Minibinder mutations against a Rokubacteria STAS domain-containing protein

The target was a STAS domain-containing protein from unclassified Candidatus Rokubacteria, possibly just one domain of it.

Target sequence: MPWTLEPGRDAVRLTLSEQVDVVEAADLHRVLTELVHDRRGVAIDMSACAAIDCTTLQLLLAFRHARASGGASTTVTVAPGPVADTLRRLGLQALIGARA

Starting minibinder sequence: SMSLEEMIKEADELSEKFKKGEISEEEKIKLVSLLLRISEYAIKNGALSKEELRRYQANLAEVLSDLFFKGGVPFFDPKEFEES

Backbone model:
């Protein structure tokens, strides 16, 4: 799996390490659906990702918005590089909430 | 090849349908595609104010949240945003 999930008492960390293909996107959507109403904060760490496709980006944007609508905290971390460049090209760096 | 003006007009029309709850699932997918294209063209060409761009980006997040997490479509097929 191109991600790992580390549930904790006060926070859940979701670490992405690779690009997510269509099969993995369906599994990621399932995991995110389980977390969307979780009261713990969710930290999404993409700092090791070399690339992001539109599918994964859209899932993360939708997830962050859905959790914010329920008052739940979500953070997204990206490193300088291709993922940050893609977000900038699409005008979406502010919606992720990372330093882009 | 739609112009930025044409994309904005259609996106604004679909956004109103979305707000009214009168939008189909197919139309929501089209709206997401338009909002992404508007953002890309506007940034590349410097065409929209920061306020306008933020508005389109917020609208995109709202429609995506609705598609992926809100209702009776537990599987949204993400490949439709990649346009084949």
């Amino acid at each position: 799996m191109p991600w790992t999930l580390e549930p904790g008492r006060d926070a859940v960390r979701l670490t992405l390490s690779e690009q997510v293909d269509v099969v993995e996107a369906a599994d990621l959507h399932r995991v995110l659906t389980e977390l969307v109403h979780d009261r713990r904060g969710v930290a999404i760490d993409m700092s090791a990702c070399a690339a992001i496709d539109c599918t994964t980006l859209q899932l993360l944007l939708a997830f962050r918005h859905a959790r914010a609508s329920g008052g739940a905290s979500t953070t997204v971390t990206v490193a300088p590089g291709p993922v940050a460049d893609t977000l900038r090209r699409l005008g979406l760096q502010a919606l992720i909430g990372a330093r882009a | 090849s739609m112009s930025l003006e044409e994309m904005i007009k259609e996106a604004d029309e679909l956004s109103e349908k979305f707000k009214k709850g009168e939008i189909s699932e197919e139309e929501k997918i089209k709206l997401v595609s338009l909002l992404l294209r508007i953002s890309e063209y506007a940034i590349k060409n410097g065409a929209l104010s920061k306020e306008e761009l933020r508005r389109y980006q917020a609208n995109l997040a709202e429609v995506l949240s609705d598609l992926f997490f809100k209702g009776g479509v537990p599987f949204f097929d993400p490949k439709e945003f990649e346009e084949s």

All structures and binding effects described here were predicted, and none were measured.

The first design combined L36H and P74A, and it scored below the starting sequence. Binder L36 had only grazed target Q58, and binder P74 had grazed target H29. The mutant could not be placed on the target with confidence, and such faint contacts did not explain why.

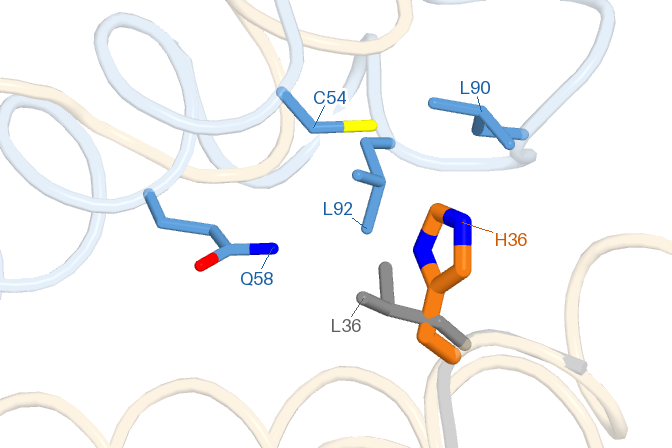
L36H is laid onto the parent's pose near target C54, Q58 and L90, with the old side chain gray, the new one orange and target residues blue. Dashes in these pictures mark polar contacts in a single prediction; the discussion ignores those that don't recur across predictions.

With E40M and F69K, computed binding went down. Binder E40 had lain at the fringe of target L90, whereas F69, on the binder's third helix, had filled a largely nonpolar pocket of target H29, L32, T33, V36, A62, F63 and A66. No reliable complex emerged. Putting a charge in that pocket was the likelier cause, though it was not tested alone.

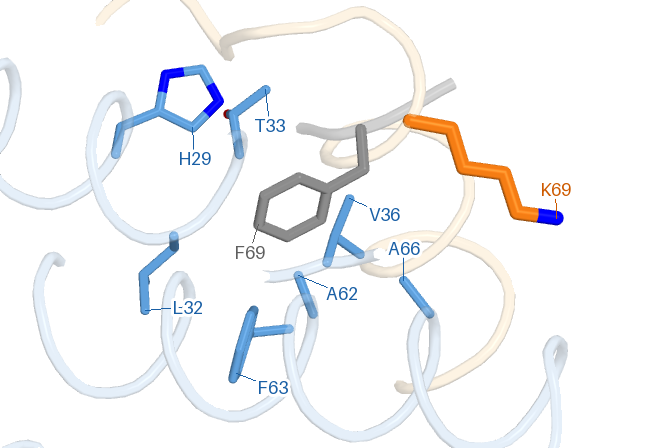
F69K is overlaid on the parent's pose among target L32, V36, F63 and A66.

A design carrying F68Q, F69Y, K79S and E82Y was inferior by the score. Binder F68 had rested against target H29, Q58, L59 and A62, with a backbone hydrogen bond to H29, while binder K79 and E82 had made little or no contact. The binding mode became uncertain, perhaps because both neighboring phenylalanines had turned more polar.

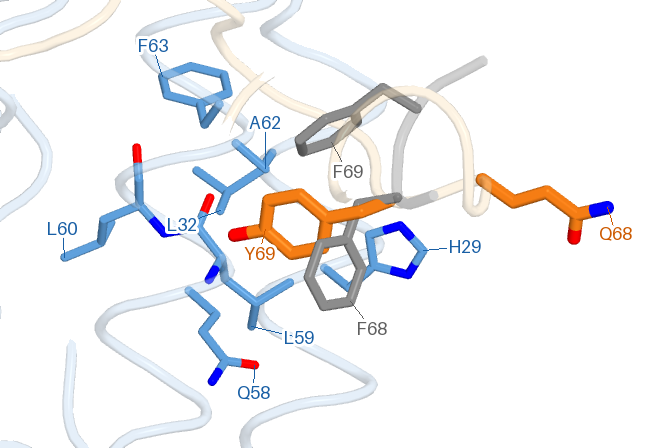
F69Y and F68Q appear on the parent's pose beside target H29, L32, L59 and F63.

I43L left the score about level. Either side chain, on the binder's second helix, packed against target L90, suggesting that the position tolerated a change of aliphatic shape. The starting sequence remained the parent.

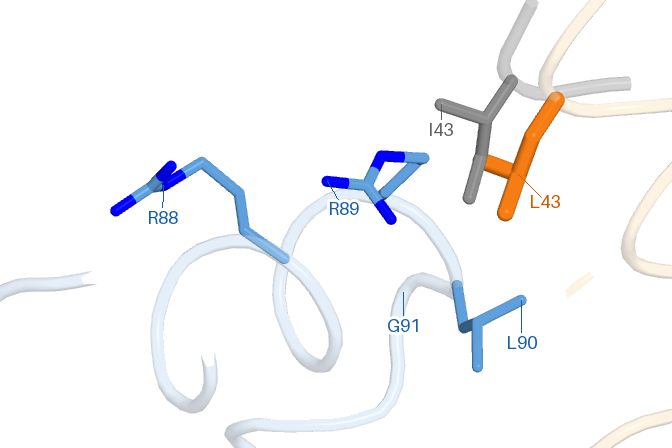
I43L is shown near target R89 and L90.

Together, A61G, F69V, F75L and K79L were expected to hurt binding. Binder A61 had touched target H65, and binder F75 had touched target A26. The model found no dependable arrangement. Valine was probably too short for the pocket F69 had filled, and glycine may also have loosened the helix.

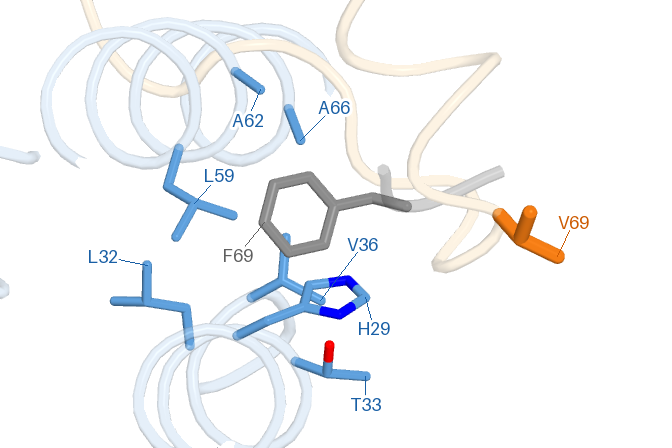
F69V is placed on the parent's pose facing target L32, T33, V36 and A62.

A61N alone scored below the parent sequence. The binder's alanine had fitted against target H65, and with asparagine the docking was unresolved. A larger, polar side chain that favors helices less may have been awkward in that space.

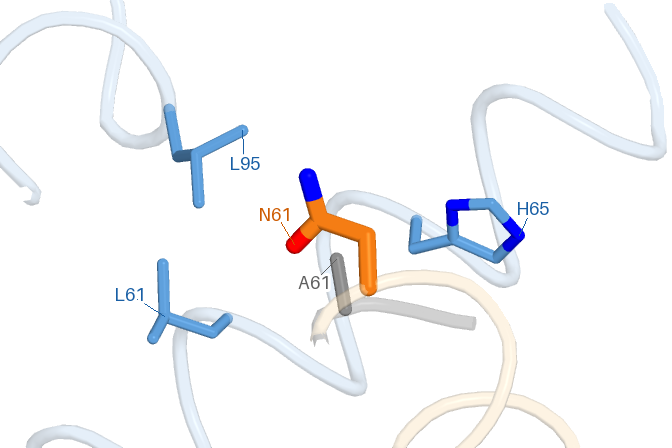
A61N is superimposed on the parent's pose near target L61, H65 and L95.

L64Y sent computed binding up sharply. The leucine, on the binder's third helix, had contacted target Q58, L61 and A62. Tyrosine kept Q58 and A62, met L59 and hydrogen bonded to the backbone of target T55, so its longer ring and polar tip apparently suited this stretch of target helix. The binder also shifted. Its L36 now packed on target Q58, its E40 met target C54, and its I43 formed a backbone hydrogen bond to target R89, although its F68 lost some packing. This design became the parent sequence.

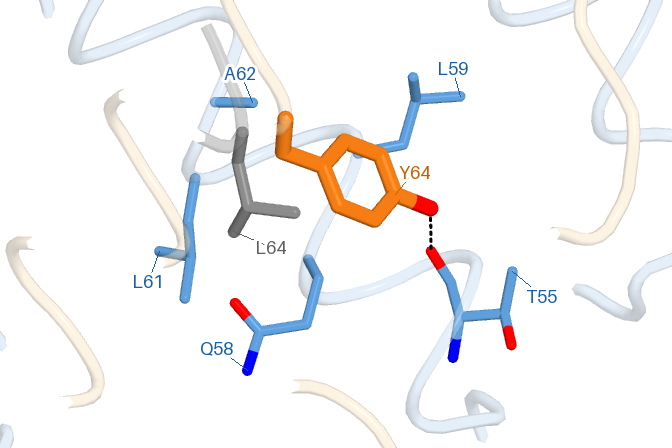
L64Y is drawn with target T55, Q58, L59, L61 and A62.

The pair L53Q and P74Q was far inferior by the score. Binder L53 had packed against target L90, but glutamine only brushed R89 and L90, plausibly a poorer match for a nonpolar partner. Binder position 74 remained peripheral. The hydrogen bonds from binder Y64 to target T55 and from binder I43 to target R89 also disappeared.

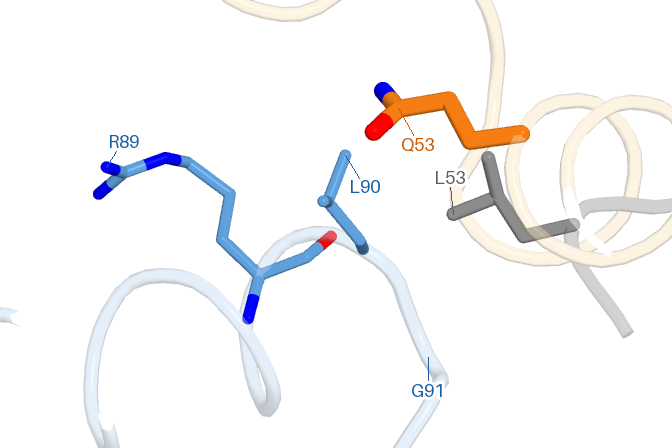
L53Q is shown beside target R89, L90 and G91.

Computed binding fell steeply with L36A and D77T. Binder L36 had leaned on target Q58, while binder D77 had skimmed target V22 and T55. No trustworthy pose remained. Alanine may have removed useful bulk, but the two effects could not be separated.

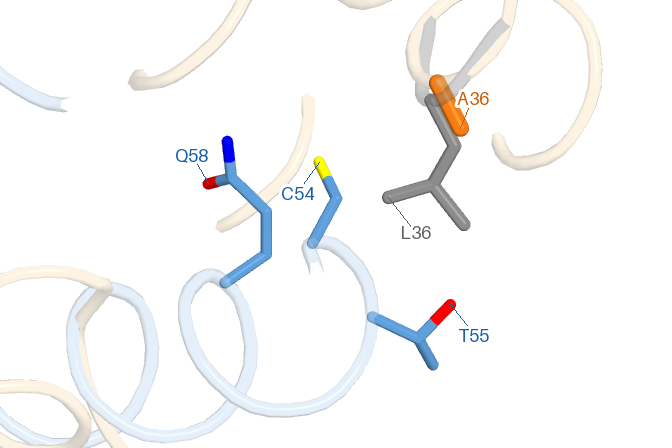
L36A is laid onto the parent's pose near target C54, T55 and Q58.

F75P, made alone, scored far below the parent sequence. In the shifted pose, this binder loop residue had spread across target A25, A26, H29, T55 and L59. With proline the placement was doubtful, possibly because the surrounding loop could not accommodate a smaller ring and a more constrained backbone.

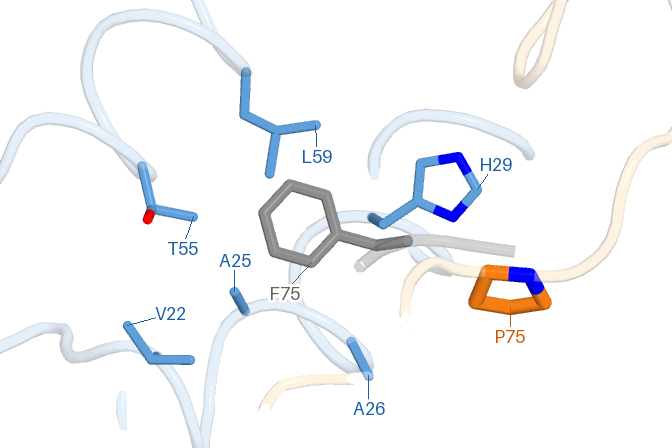
F75P is drawn with target A25, A26, H29, T55 and L59.

The combination of L60Y, F69V, V73Q and K79Y was expected to hurt greatly. Binder L60 had packed on target Q58, and binder V73 and K79 had been marginal. The complex was not confidently modelled. As in the earlier design with V69, an underfilled target pocket was a reasonable suspect, though not an isolated one.

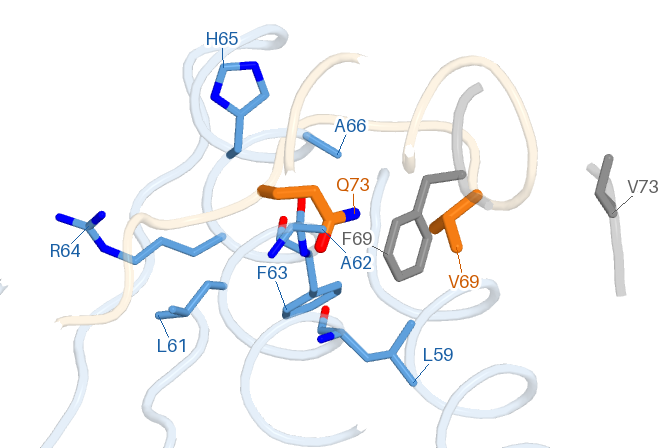
F69V and V73Q are overlaid on the parent's pose near target A62, F63, H65 and A66.

A design with E62S, V73H, P74N and D77S also scored far below its parent. Each of the original binder residues had only skirted the target, around H65, H29, V22 or T55. Those contacts did not account for the loss of a credible pose, although several changes in one loop could have altered its shape.

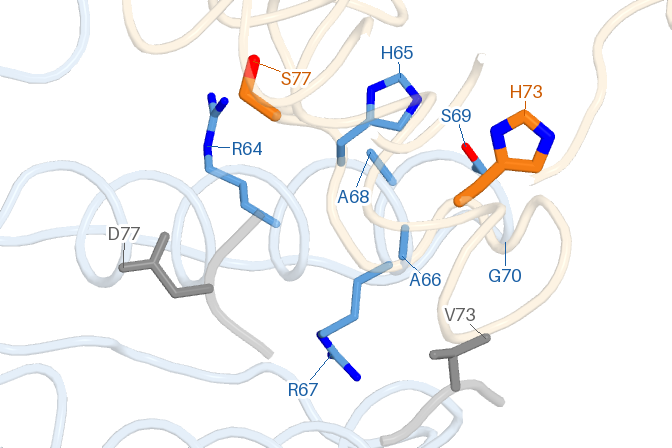
D77S and V73H appear on the parent's pose, with target R64, H65, A66 and R67 drawn.

F68L with F76I was superior by the score. Binder L68 kept the backbone hydrogen bond to target H29 and added packing against it, which the phenylalanine had lacked since the shift. Binder position 76 made no steady contact with either side chain. Binder E62 and S65 gained packing on target H65 and A66, respectively, while binder Y64 lost its hydrogen bond to target T55. The smaller leucine may have let the helix settle closer, but neither mutation was tried alone. Both were carried forward.

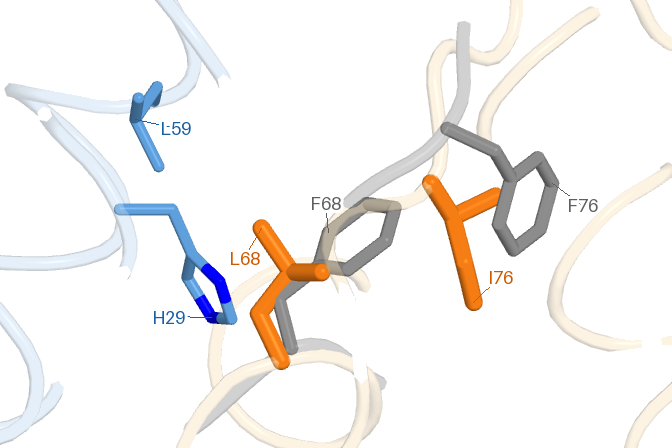
F68L and F76I are shown with target H29 and L59.

Computed binding went up when L36F, G72S, F75P and D77S were introduced together. Binder F36 packed on target C54 instead of Q58, and binder S72 stayed clear of the target. Binder P75 covered target A25, A26, H29 and L59. Binder S77 gave up the aspartate's hydrogen bond to target T55, but binder I76 gained a backbone hydrogen bond to that residue. Binder L68 and P78 picked up target L59 and C54, respectively, while E40, I43 and Y64 of the binder each shed some packing. Because F75P had hurt on its own, its fit here probably depended on the changed residues around it. All four mutations entered the parent sequence.

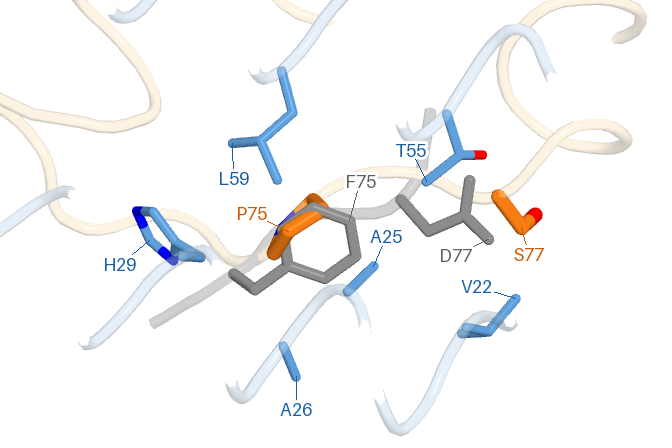
F75P and D77S are drawn near target A25, A26, H29, T55 and L59.

E62Y plus F81Y proved far inferior by the score. Binder E62 had rested on target H65, and F81, on the binder's fourth helix, on target C54 and Q58. The mutant had no well-defined position on the target. Either a bulky ring at binder position 62 or a hydroxyl at 81 could have crowded the interface.

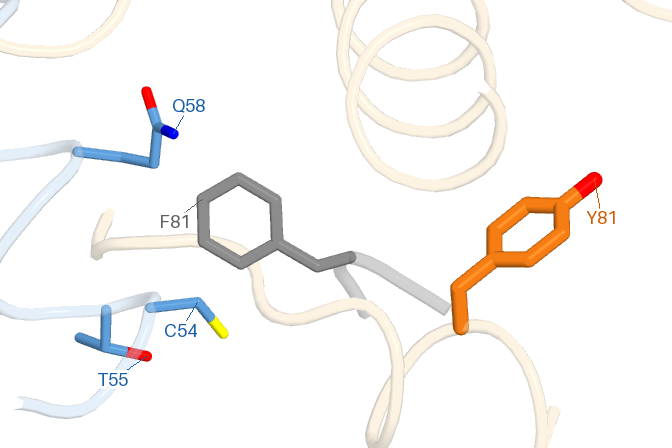
F81Y is placed on the parent's pose beside target C54, T55 and Q58.

The set F36V, I43D, E62S and S77Y lowered computed binding substantially. Binder D43 formed a salt bridge with target R89, and binder Y77 packed on target A25, A26 and H29, hydrogen bonding to H29. However, binder P75 lost target A25, A26 and L59, binder V36 no longer reached target C54, and binder S62 scarcely met target H65. The tyrosine seemed to displace the proline, and the new polar contacts apparently did not repay the lost packing.

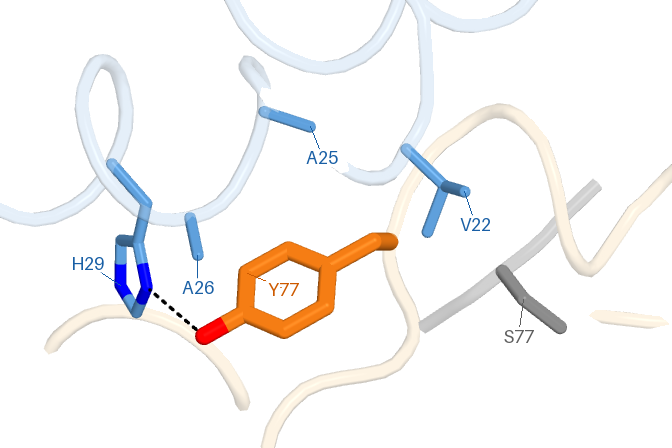
S77Y is shown near target V22, A25, A26 and H29, with the parent binder laid onto the new pose.

On its own, F69P was expected to hurt binding severely. It removed the binder's ring from the pocket around target L32, V36 and F63, and no convincing complex was found. Proline probably left that pocket unfilled and may have distorted the binder's helix too.

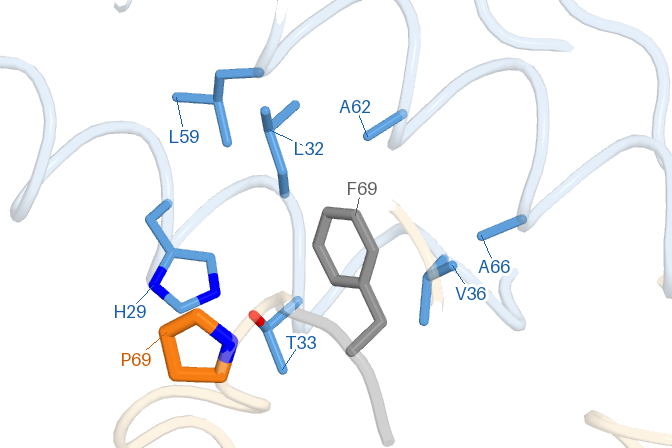
F69P is superimposed on the parent's pose among target H29, L32, V36 and A62.

With L53D, R54F, Q57W and Y64F, the design scored far below the parent sequence. Binder Q57 had hydrogen bonded to target Q58 and packed on L92, binder Y64 had lain against target Q58 and A62, and binder L53 and R54 had grazed the region of target L90. The docking became ambiguous. Tryptophan may have been too large to replace the glutamine, but any of the mutations could have contributed.

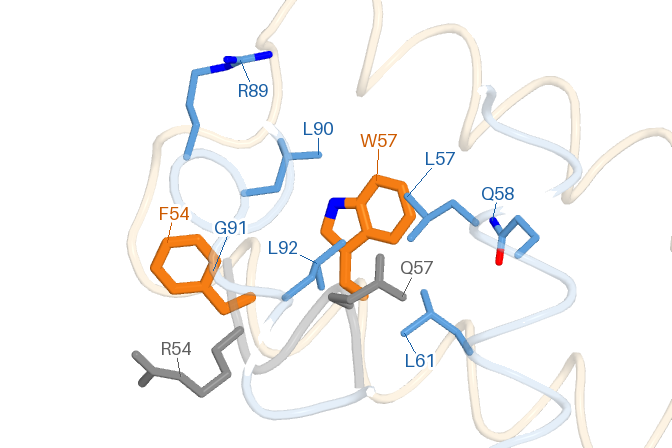
Q57W and R54F are drawn with target Q58, L61, L90, G91 and L92.

F36A, Y64F, K70E and P78E brought a large drop in computed binding. Binder A36 lost target C54, which binder E78 still touched, and binder position 70 stayed out of contact. Binder F64 kept target Q58 and A62 and added L61. Despite some new contacts elsewhere, binder Q57 and L60 lost their hydrogen bond and packing, respectively, with target Q58. The parent's Y64 had already lost its hydrogen bond to target T55, so that bond could not explain the drop. Weaker support around target C54 and Q58 was more plausible.

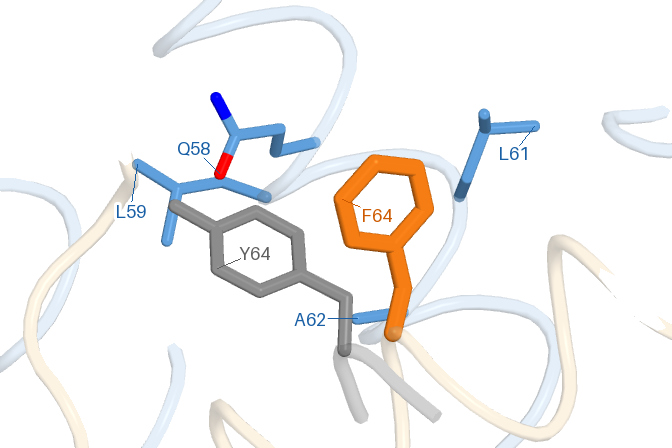
Y64F is shown with target Q58, L59, L61 and A62.

The best design overall carried L36F, L64Y, F68L, G72S, F75P, F76I and D77S. It scored far above the starting sequence, and its interface was predicted with confidence.

Final minibinder sequence: SMSLEEMIKEADELSEKFKKGEISEEEKIKLVSLLFRISEYAIKNGALSKEELRRYQANLAEVYSDLLFKGSVPPISPKEFEES

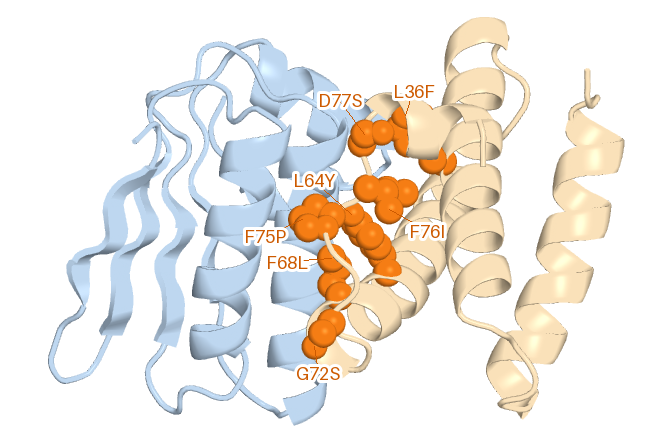
The whole final complex is shown with the target pale blue, the binder pale orange and the side chains that differ from the start as orange spheres.

The predictions favored an interface built on the binder's third helix, with phenylalanine at 69 in the pocket around target L32, V36 and F63, and tyrosine at 64 against target Q58 and A62. L64Y was the only gain traced to a single mutation. On the same helix, the best design had a small alanine at 61 beside target H65, a glutamine at 57 hydrogen bonding to target Q58, and a leucine at 68 against target H29 and L59. Target C54 appeared to suit large nonpolar partners at binder positions 36 and 81, while binder position 43 accepted isoleucine or leucine in the starting pose. Proline at binder position 75 covered target A25 and A26, but was favored only alongside other changes. The predictions argued against replacing binder F69, putting asparagine at 61, shrinking 36, or trading established packing for new polar contacts, although much of that evidence came from combined mutations.